Engineer: The target is kinesin light chain from leotiomyceta, possibly just one domain of it: MANLASTYWNQGRWKEAESLEVQVMETMKTVLGPDHPDTLTSMANLASTYRNQGRWKEAESLEVQVMETIKTVLGPDHPDTLTSMANLAFTWNSQGRDDKAFELMEQTGV

The starting nanobody, numbered sequentially, is: DVQLVESGGGLVQPGGSLRLSCAASESTYIPYPDAWYRQGPGEQRELVAVILLFDSTKYADSVKGRFTISRDNAKNMVYLLMSNLRPEDTAVYYCNRDGSDPWGQGTQVTVSS

Modelled complex:
């Protein structure tokens, strides 16, 4: 299921990828729990698919959850925390909220 | 304003290797690049590789097993290591974030005997 979703994603078949990615994410939440790295990866993958469809609000919802969870679990300076913040900043930029995106990335010290 | 700057392209023989690099022209560019695309002569731009959270990676079928995407978040750098290059890999390679503006000028990779 995850491999097929990746194939659809790579082909730009966003709706097909989304359908599979939702199933993967829900399964991961149930089997591994909401804080597991594989669960968080599946949420980030779905958020990427939403971004590529221009569905910025749906992407933002997932990206906030992912960022807050990773920050709590791994700390504010962890490379994956920084990556999750960059993902959210991109979504905010795409919504025209450039000041919020810039402010978020300033907190990283990079 | 901000430009993505690709480098590391060149002319190589089939079977050769290249390592492409990508940086933003200004340190305040947000979001960071996370993907490589390529465009061959007369072709549409196509996704080659992307690197996601926890270094999870996705590749076009045509490059699986030959190309490797990586990044250095501390330097805001993304790389593409290309191995066992073939003539059909000839293209301009672009780094980018989610296929969105802005796009850099790219770096030319030419594979010919």
């Amino acid at each position: 299921m995850a491999n097929l979703a990746s194939t659809y994603w790579n082909q730009g078949r966003w709706k097909e990828a989304e359908s599979l990615e939702v199933q993967v994410m829900e399964t991961m939440k149930t089997v591994l729990g909401p804080d597991h790295p594989d669960t968080l990866t599946s949420m980030a993958n779905l958020a990427s698919t939403y971004r590529n469809q221009g569905r910025w609000k749906e992407a933002e919802s997932l990206e906030v959850q992912v960022m807050e969870t990773i920050k709590t679990v791994l700390g504010p300076d962890h490379p994956d925390t920084l990556t999750s913040m960059a993902n959210l900043a991109f979504t905010w930029n795409s919504q025209g909220r450039d000041d919020k995106a810039f402010e978020l990335m300033e907190q990283t010290g990079v | 304003d901000v430009q993505l700057v690709e480098s590391g392209g060149g002319l190589v023989q089939p079977g050769g290797s290249l390592r492409l690099s990508c940086a933003a022209s200004e340190s305040t560019y947000i979001p960071y690049p996370d993907a490589w695309y390529r465009q061959g002569p007369g072709e549409q731009r196509e996704l080659v590789a992307v690197i996601l959270l926890f270094d999870s990676t996705k590749y076009a079928d045509s490059v699986k097993g030959r190309f490797t995407i990586s990044r250095d978040n501390a330097k805001n750098m993304v790389y593409l290591l290309m191995s066992n290059l073939r003539p059909e890999d000839t293209a301009v390679y672009y780094c980018n974030r989610d296929g969105s503006d802005p796009w850099g000028q790219g770096t030319q990779v030419t594979v010919s005997s």

Analyst: All structures and outcomes here are computed, with no binding measured.

Engineer: What does I30Y/Y59T do to the nanobody?

Analyst: Ile30 in CDR1 rests against target Ala89 and Met105, and Tyr59 in CDR2 makes a backbone hydrogen bond to target Asn10. The pair is predicted to be tolerated, with no clear gain. Tyr30 shifts to Ala101 and hydrogen-bonds to Asn93, apparently an even trade. Thr59 keeps the backbone bond, which needs no particular side chain. The starting sequence remains the working design.

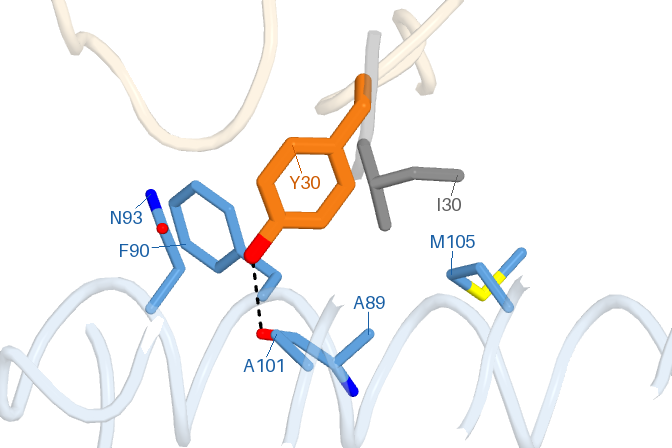
I30Y beside target Ala89, Asn93, Ala101 and Met105, with the old side chain gray, the new one orange and target residues blue. Each close-up shows one of several predicted models, with close polar atoms joined by dashes; a bond that most other predictions lack is treated as absent in the text.

Engineer: And Y29Q/I30R/L52R?

Analyst: Tyr29 has no consistent contact, Ile30 has its hydrophobic patch, and Leu52 in CDR2 grazes target Asn45. Predicted binding is essentially unchanged, so nothing carries forward. Arg52 reaches target Trp9 and hydrogen-bonds to Ser48, while Gln29 skims Asn93 and Asp98. But Arg30 finds no steady partner, and binder Lys58 loses Trp9 and its salt bridge to Glu21. Gains and losses may cancel.

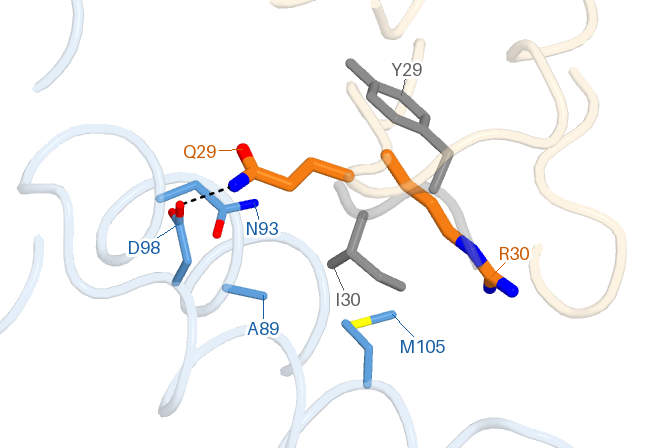
I30R and Y29Q with target Ala89, Asn93, Asp98 and Met105.

Engineer: What about L52R/D98E?

Analyst: Leu52 only brushes target Asn45. Binder Asp98, in CDR3, forms a salt bridge with target Arg51 and lies against Phe90. This variant is expected to be a stronger binder and becomes the working design. Glu98 keeps those partners and adds packing on Trp9 and hydrogen bonds to Ser48 and Asn52. Arg52 bonds to Asn45, while binder Leu47, Val50 and Lys58 leave Trp9. Glutamate's extra reach plausibly helps, though neither swap is tested alone.

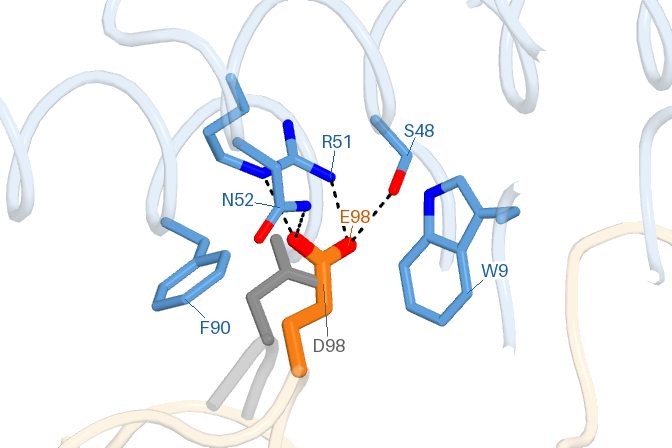
D98E among target Trp9, Ser48, Arg51, Asn52 and Phe90.

Engineer: How does S27G/Y29Q/I30R fare on that background?

Analyst: In this model, CDR1's Ser27 and Ile30 lack steady contacts, while Tyr29 bonds to the backbone of target Ala89 and lies against Asn93, Ala101 and Phe102. The combination is predicted to be advantageous, and all three swaps join the working design. Arg30 hydrogen-bonds to the backbone of target Val110, Gly27 grazes Phe102 and Gln29 grazes Asp98. Glycine may let the loop settle differently, but Y29Q/I30R brought no gain in the earlier combination, and the credit can't be assigned.

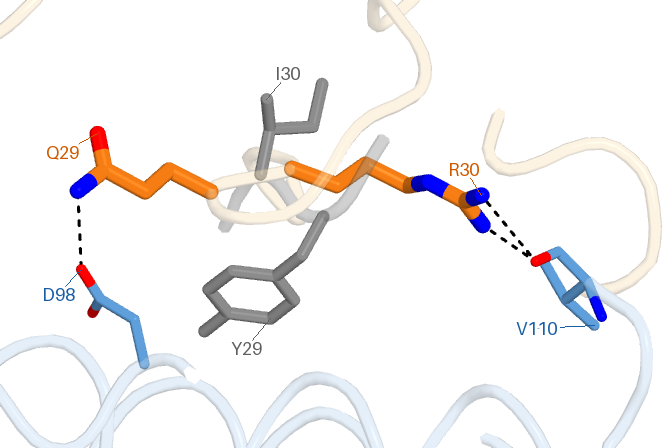
Y29Q and I30R near target Asp98 and Val110, with the old binder laid onto the new pose.

Engineer: What happens with R97Y/E98P in CDR3?

Analyst: Arg97 hydrogen-bonds to target Asn87 and leans on Phe90, though it sits near the like-charged Arg51. Glu98 holds its polar network around Arg51. The variant is predicted to be severely damaging and is dropped. No reliable binding pose emerges. Proline can't replace the salt bridge and restricts the backbone, which could outweigh any relief of charge repulsion.

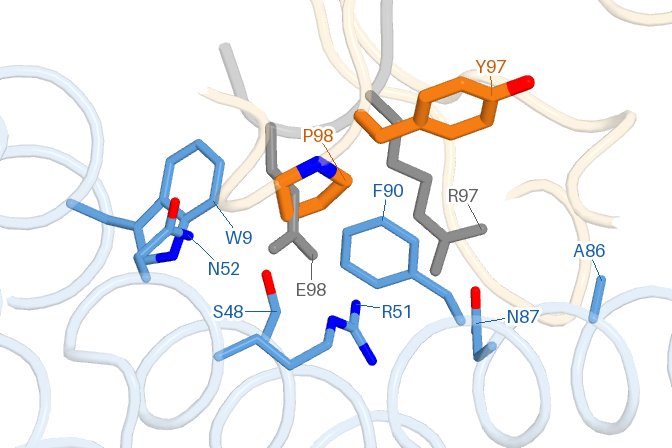
E98P and R97Y with target Trp9, Arg51, Asn87 and Phe90.

Engineer: And G27R/D55E?

Analyst: Gly27 lightly touches target Phe102, and Asp55 in CDR2 sits near another acid, target Asp80. This is expected to be a much weaker binder, so the working design stands. Arg27 has no stable partner and Glu55 just reaches Asp80, while binder Arg52 and Lys58 gain packing on Asn45 and Ser6. These contacts don't explain so large a drop.

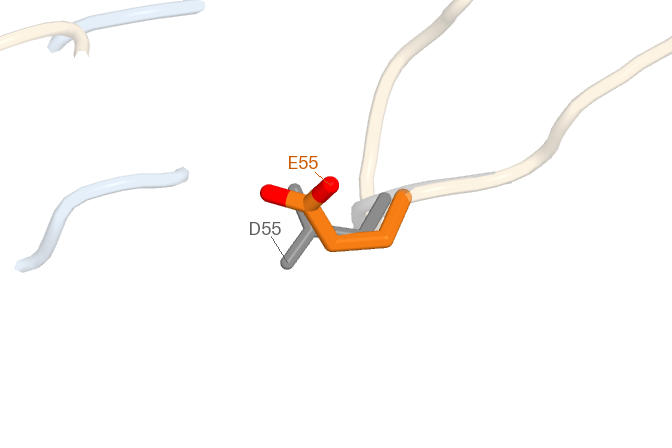
D55E, with no target residue close enough to be drawn.

Engineer: What does Q29H/D55G give?

Analyst: Gln29 skims target Asp98, and Asp55 is that acid beside target Asp80. The prediction is heavily damaging, with no trustworthy pose, and both swaps are discarded. Removing a like charge evidently doesn't guarantee a gain. Glycine might loosen CDR2, but histidine could equally be responsible.

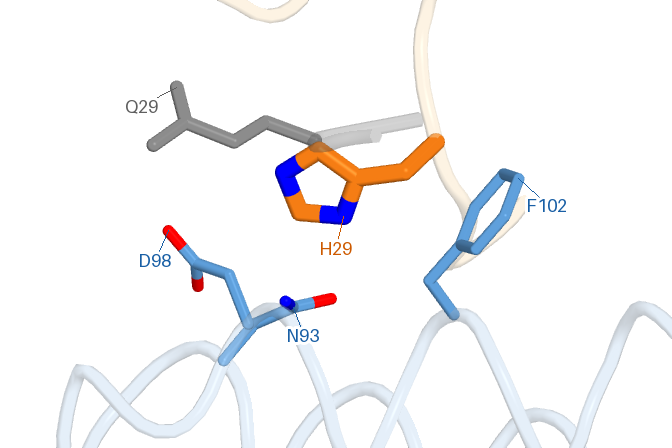
Q29H near target Asn93, Asp98 and Phe102, with the variant laid onto the earlier design's pose.

Engineer: How about R30W/F54R?

Analyst: Arg30 bonds to the backbone of target Val110. Phe54 in CDR2 nestles against Pro37, Leu40, Ile70 and Asp80, with a backbone hydrogen bond to Asp80. A far weaker binder is expected, and it isn't kept. Trp30 covers Ala89, Asn93, Ala101 and Met105, and binder Gln29 takes over the Val110 bond. Arg54 keeps the backbone bond and gains a salt bridge to Asp38, but loses Leu40 and Ile70, while binder Leu53 also leaves Leu40. The new contacts probably can't repay that lost hydrophobic packing.

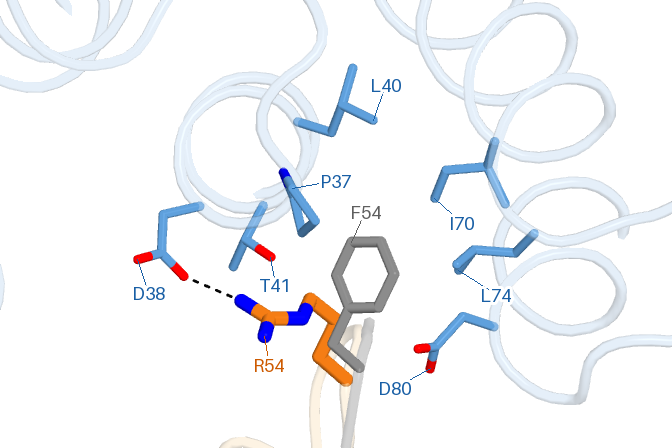
F54R among target Pro37, Asp38, Leu40, Ile70 and Asp80.

Engineer: And T28R/L53G?

Analyst: Thr28 in CDR1 brushes target Asn93, Asp98 and Phe102. Leu53 in CDR2 fits against Leu40, Ile70, Asp80, Thr83 and Ser84. Together the swaps are predicted to be strongly damaging and are left behind. Arg28 finds no lasting contact, and Gly53 offers only a backbone bond to Asn45. Binder Phe54 moves to Ala44 and Val66, giving up Pro37, Leu40 and its Asp80 bond. This suggests leucine both fills space and positions its neighbour.

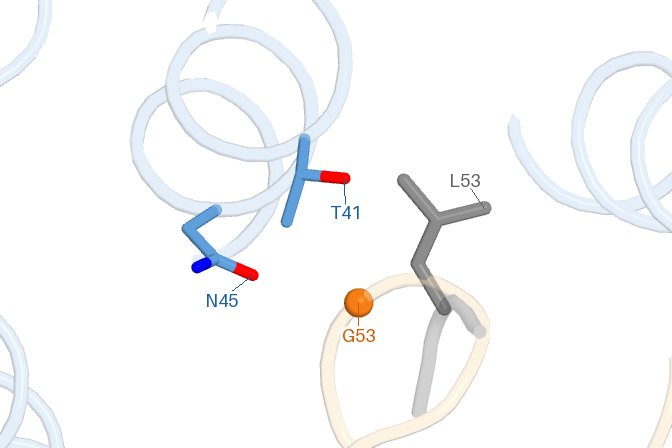
L53G near target Thr41 and Asn45, with the old binder laid onto the new pose.

Engineer: What comes of R52W/L53S?

Analyst: Arg52 hydrogen-bonds to target Asn45, and Leu53 occupies the patch around Leu40 and Ile70. Predicted binding is much weaker, so the working design holds. The model can't place this variant with confidence. Small, polar serine would cover that patch poorly, and tryptophan may crowd the loop.

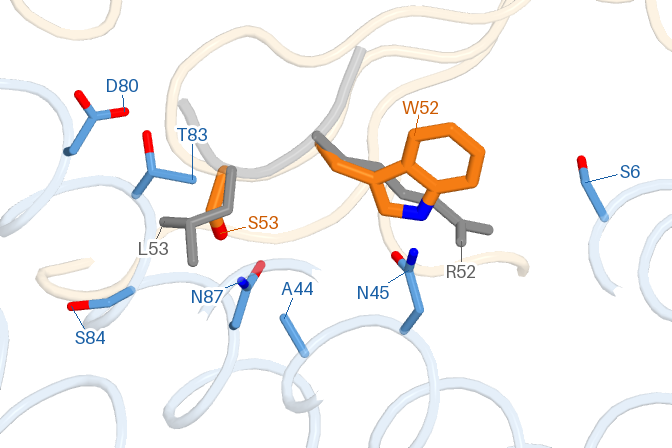
L53S and R52W with target Asn45, Asp80, Thr83 and Ser84, the variant laid onto the earlier design's pose.

Engineer: What about G27M/T28Y/E98N?

Analyst: Gly27 and Thr28 make glancing contacts around target Phe102, while Glu98 pairs with target Arg51. The set is predicted to be very damaging and is not adopted. Its pose is uncertain. Asparagine is shorter than glutamate and uncharged, so it can't form the salt bridge, though the added bulk in CDR1 may also hurt.

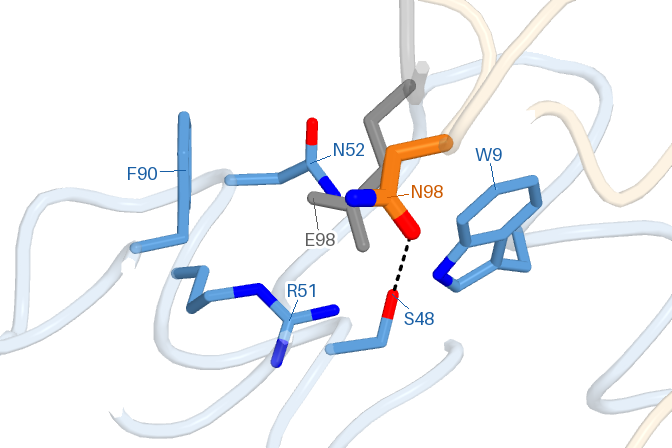
E98N with target Trp9, Ser48, Arg51, Asn52 and Phe90.

Engineer: And F54V/E98L?

Analyst: Phe54 covers target Pro37, Leu40 and Ile70, and Glu98 bonds to Ser48, Arg51 and Asn52. This variant is expected to bind far more weakly, lacks a dependable pose and is set aside. Both new residues are hydrophobic, but valine has little of the ring's reach, and leucine can't satisfy polar partners. Either could account for the loss.

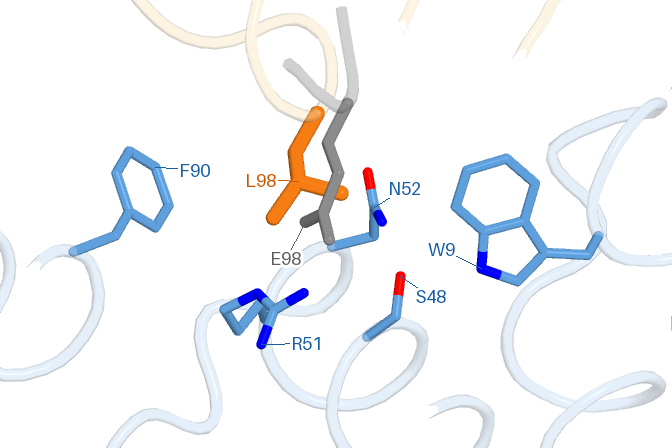
E98L with target Trp9, Ser48, Arg51, Asn52 and Phe90.

Engineer: How does R52K/F54G/E98T do?

Analyst: Arg52 bonds to target Asn45, Phe54 lies on the Leu40 patch, and Glu98 engages Arg51. A sharply weaker binder is predicted, with no settled pose, so the working design stays. Lysine preserves the charge, but glycine removes the ring and threonine removes the acid, probably undermining separate anchors at once.

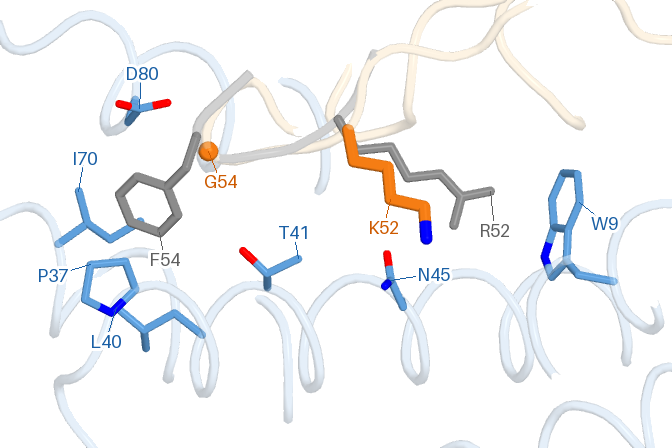
F54G and R52K with target Pro37, Leu40, Asn45 and Ile70, the variant laid onto the earlier design's pose.

Engineer: What of Y32V/L53M/F54P?

Analyst: Tyr32 in CDR1 rests on target Ala86 and Met105, while Leu53 and Phe54 share Leu40, Ile70 and Asp80. These swaps are predicted to be highly damaging and go no further. No convincing complex forms in the model. The side chains are all nonpolar, so shape may be the issue: both aromatic rings are gone, and proline constrains the backbone that bonded to Asp80.

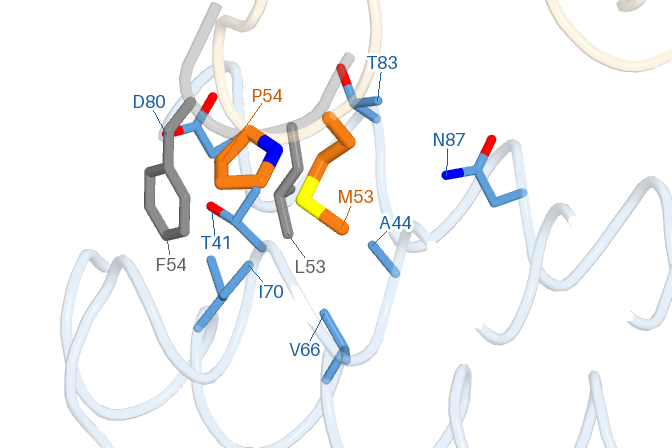
L53M and F54P with target Ala44, Val66, Ile70, Asp80 and Thr83.

Engineer: And F54L/D55L/K58E?

Analyst: Phe54 sits on its hydrophobic patch, Asp55 neighbours target Asp80, and Lys58 in CDR2 now hydrogen-bonds to target Asn3. The variant is expected to be a much weaker binder and is passed over. Its placement is unreliable too. Leucine may not substitute for the flat ring, but the charge changes at 55 and 58 cloud that reading.

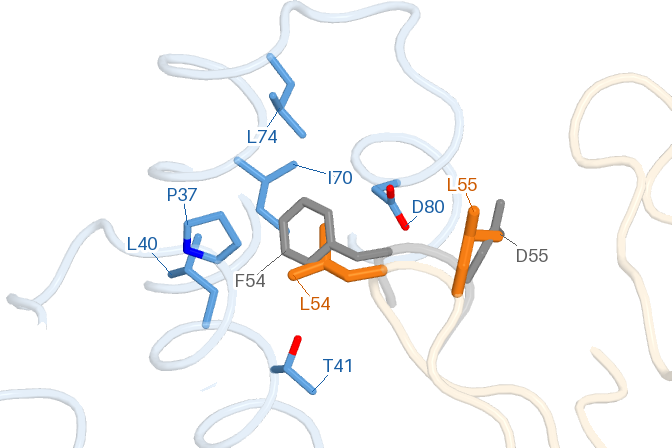
F54L and D55L with target Pro37, Leu40, Ile70 and Asp80.

Engineer: What does E26Q/S56R do?

Analyst: Glu26 in CDR1 has no regular contact, and Ser56 in CDR2 just reaches target Thr41. This pair is predicted to be advantageous and enters the working design. Arg56 lies along target Asp38 and Thr41, forming a salt bridge with the first and a hydrogen bond with the second. Gln26 stays unengaged, binder Thr28 settles on Phe102, and Leu53 loses Asp80. Arginine is the likelier contributor, though not isolated. Unlike Arg54 earlier, it reaches Asp38 while the phenylalanine stays in place.

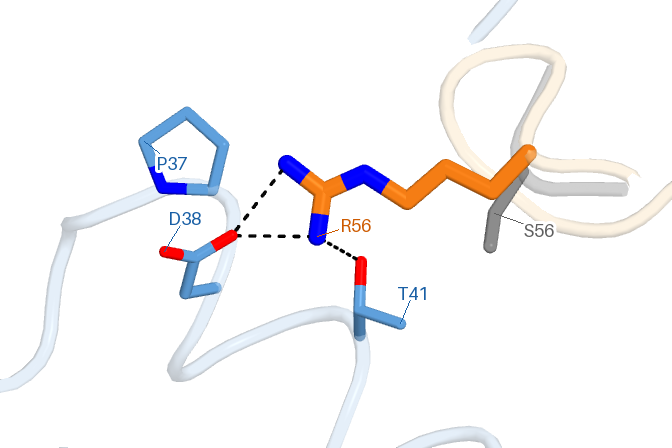
S56R beside target Pro37, Asp38 and Thr41.

Engineer: Which design comes out best overall?

Analyst: That one, carrying E26Q/S27G/Y29Q/I30R/L52R/S56R/D98E. It has a confidently modelled interface and is expected to be a far stronger binder than the start: DVQLVESGGGLVQPGGSLRLSCAASQGTQRPYPDAWYRQGPGEQRELVAVIRLFDRTKYADSVKGRFTISRDNAKNMVYLLMSNLRPEDTAVYYCNREGSDPWGQGTQVTVSS

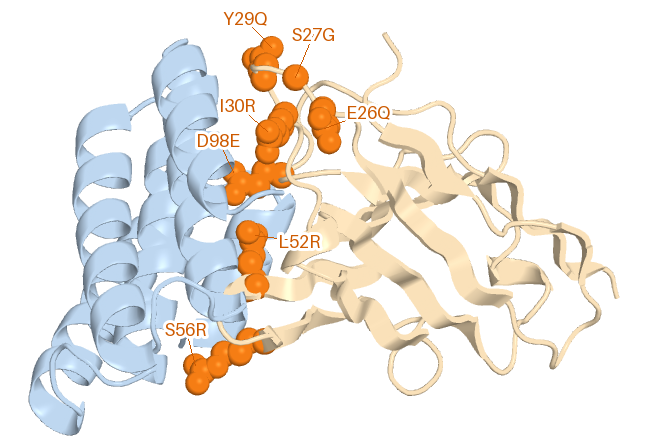
The whole final complex, with the target pale blue, the binder pale orange and side chains that differ from the start as orange spheres.

Engineer: So what does this target want from a binder?

Analyst: The predictions favor hydrophobic anchors with well-placed charges around them. In CDR2, that means Leu53 and aromatic Phe54 against target Leu40 and Ile70, with a long, positive side chain at 56 for Asp38. In CDR3, they favor an acid at 98, preferably glutamate, to reach target Ser48, Arg51 and Asn52, beside Arg97 on Asn87 and Phe90.

CDR1 supplies Tyr32 against target Ala86, Ala89, Phe90 and Met105. Position 30 accepts more variety, with arginine finally engaging Glu106 and Val110. Framework Arg71 and Asn73 add hydrogen bonds to target Thr83.

The predictions argue against shrinking 53, replacing the ring at 54, removing the acid at 98, or adding bulk at 27 and 28. Variants altering Asp55 also fare poorly, despite its like-charged neighbour. Since every swap came with others, these preferences remain inferences.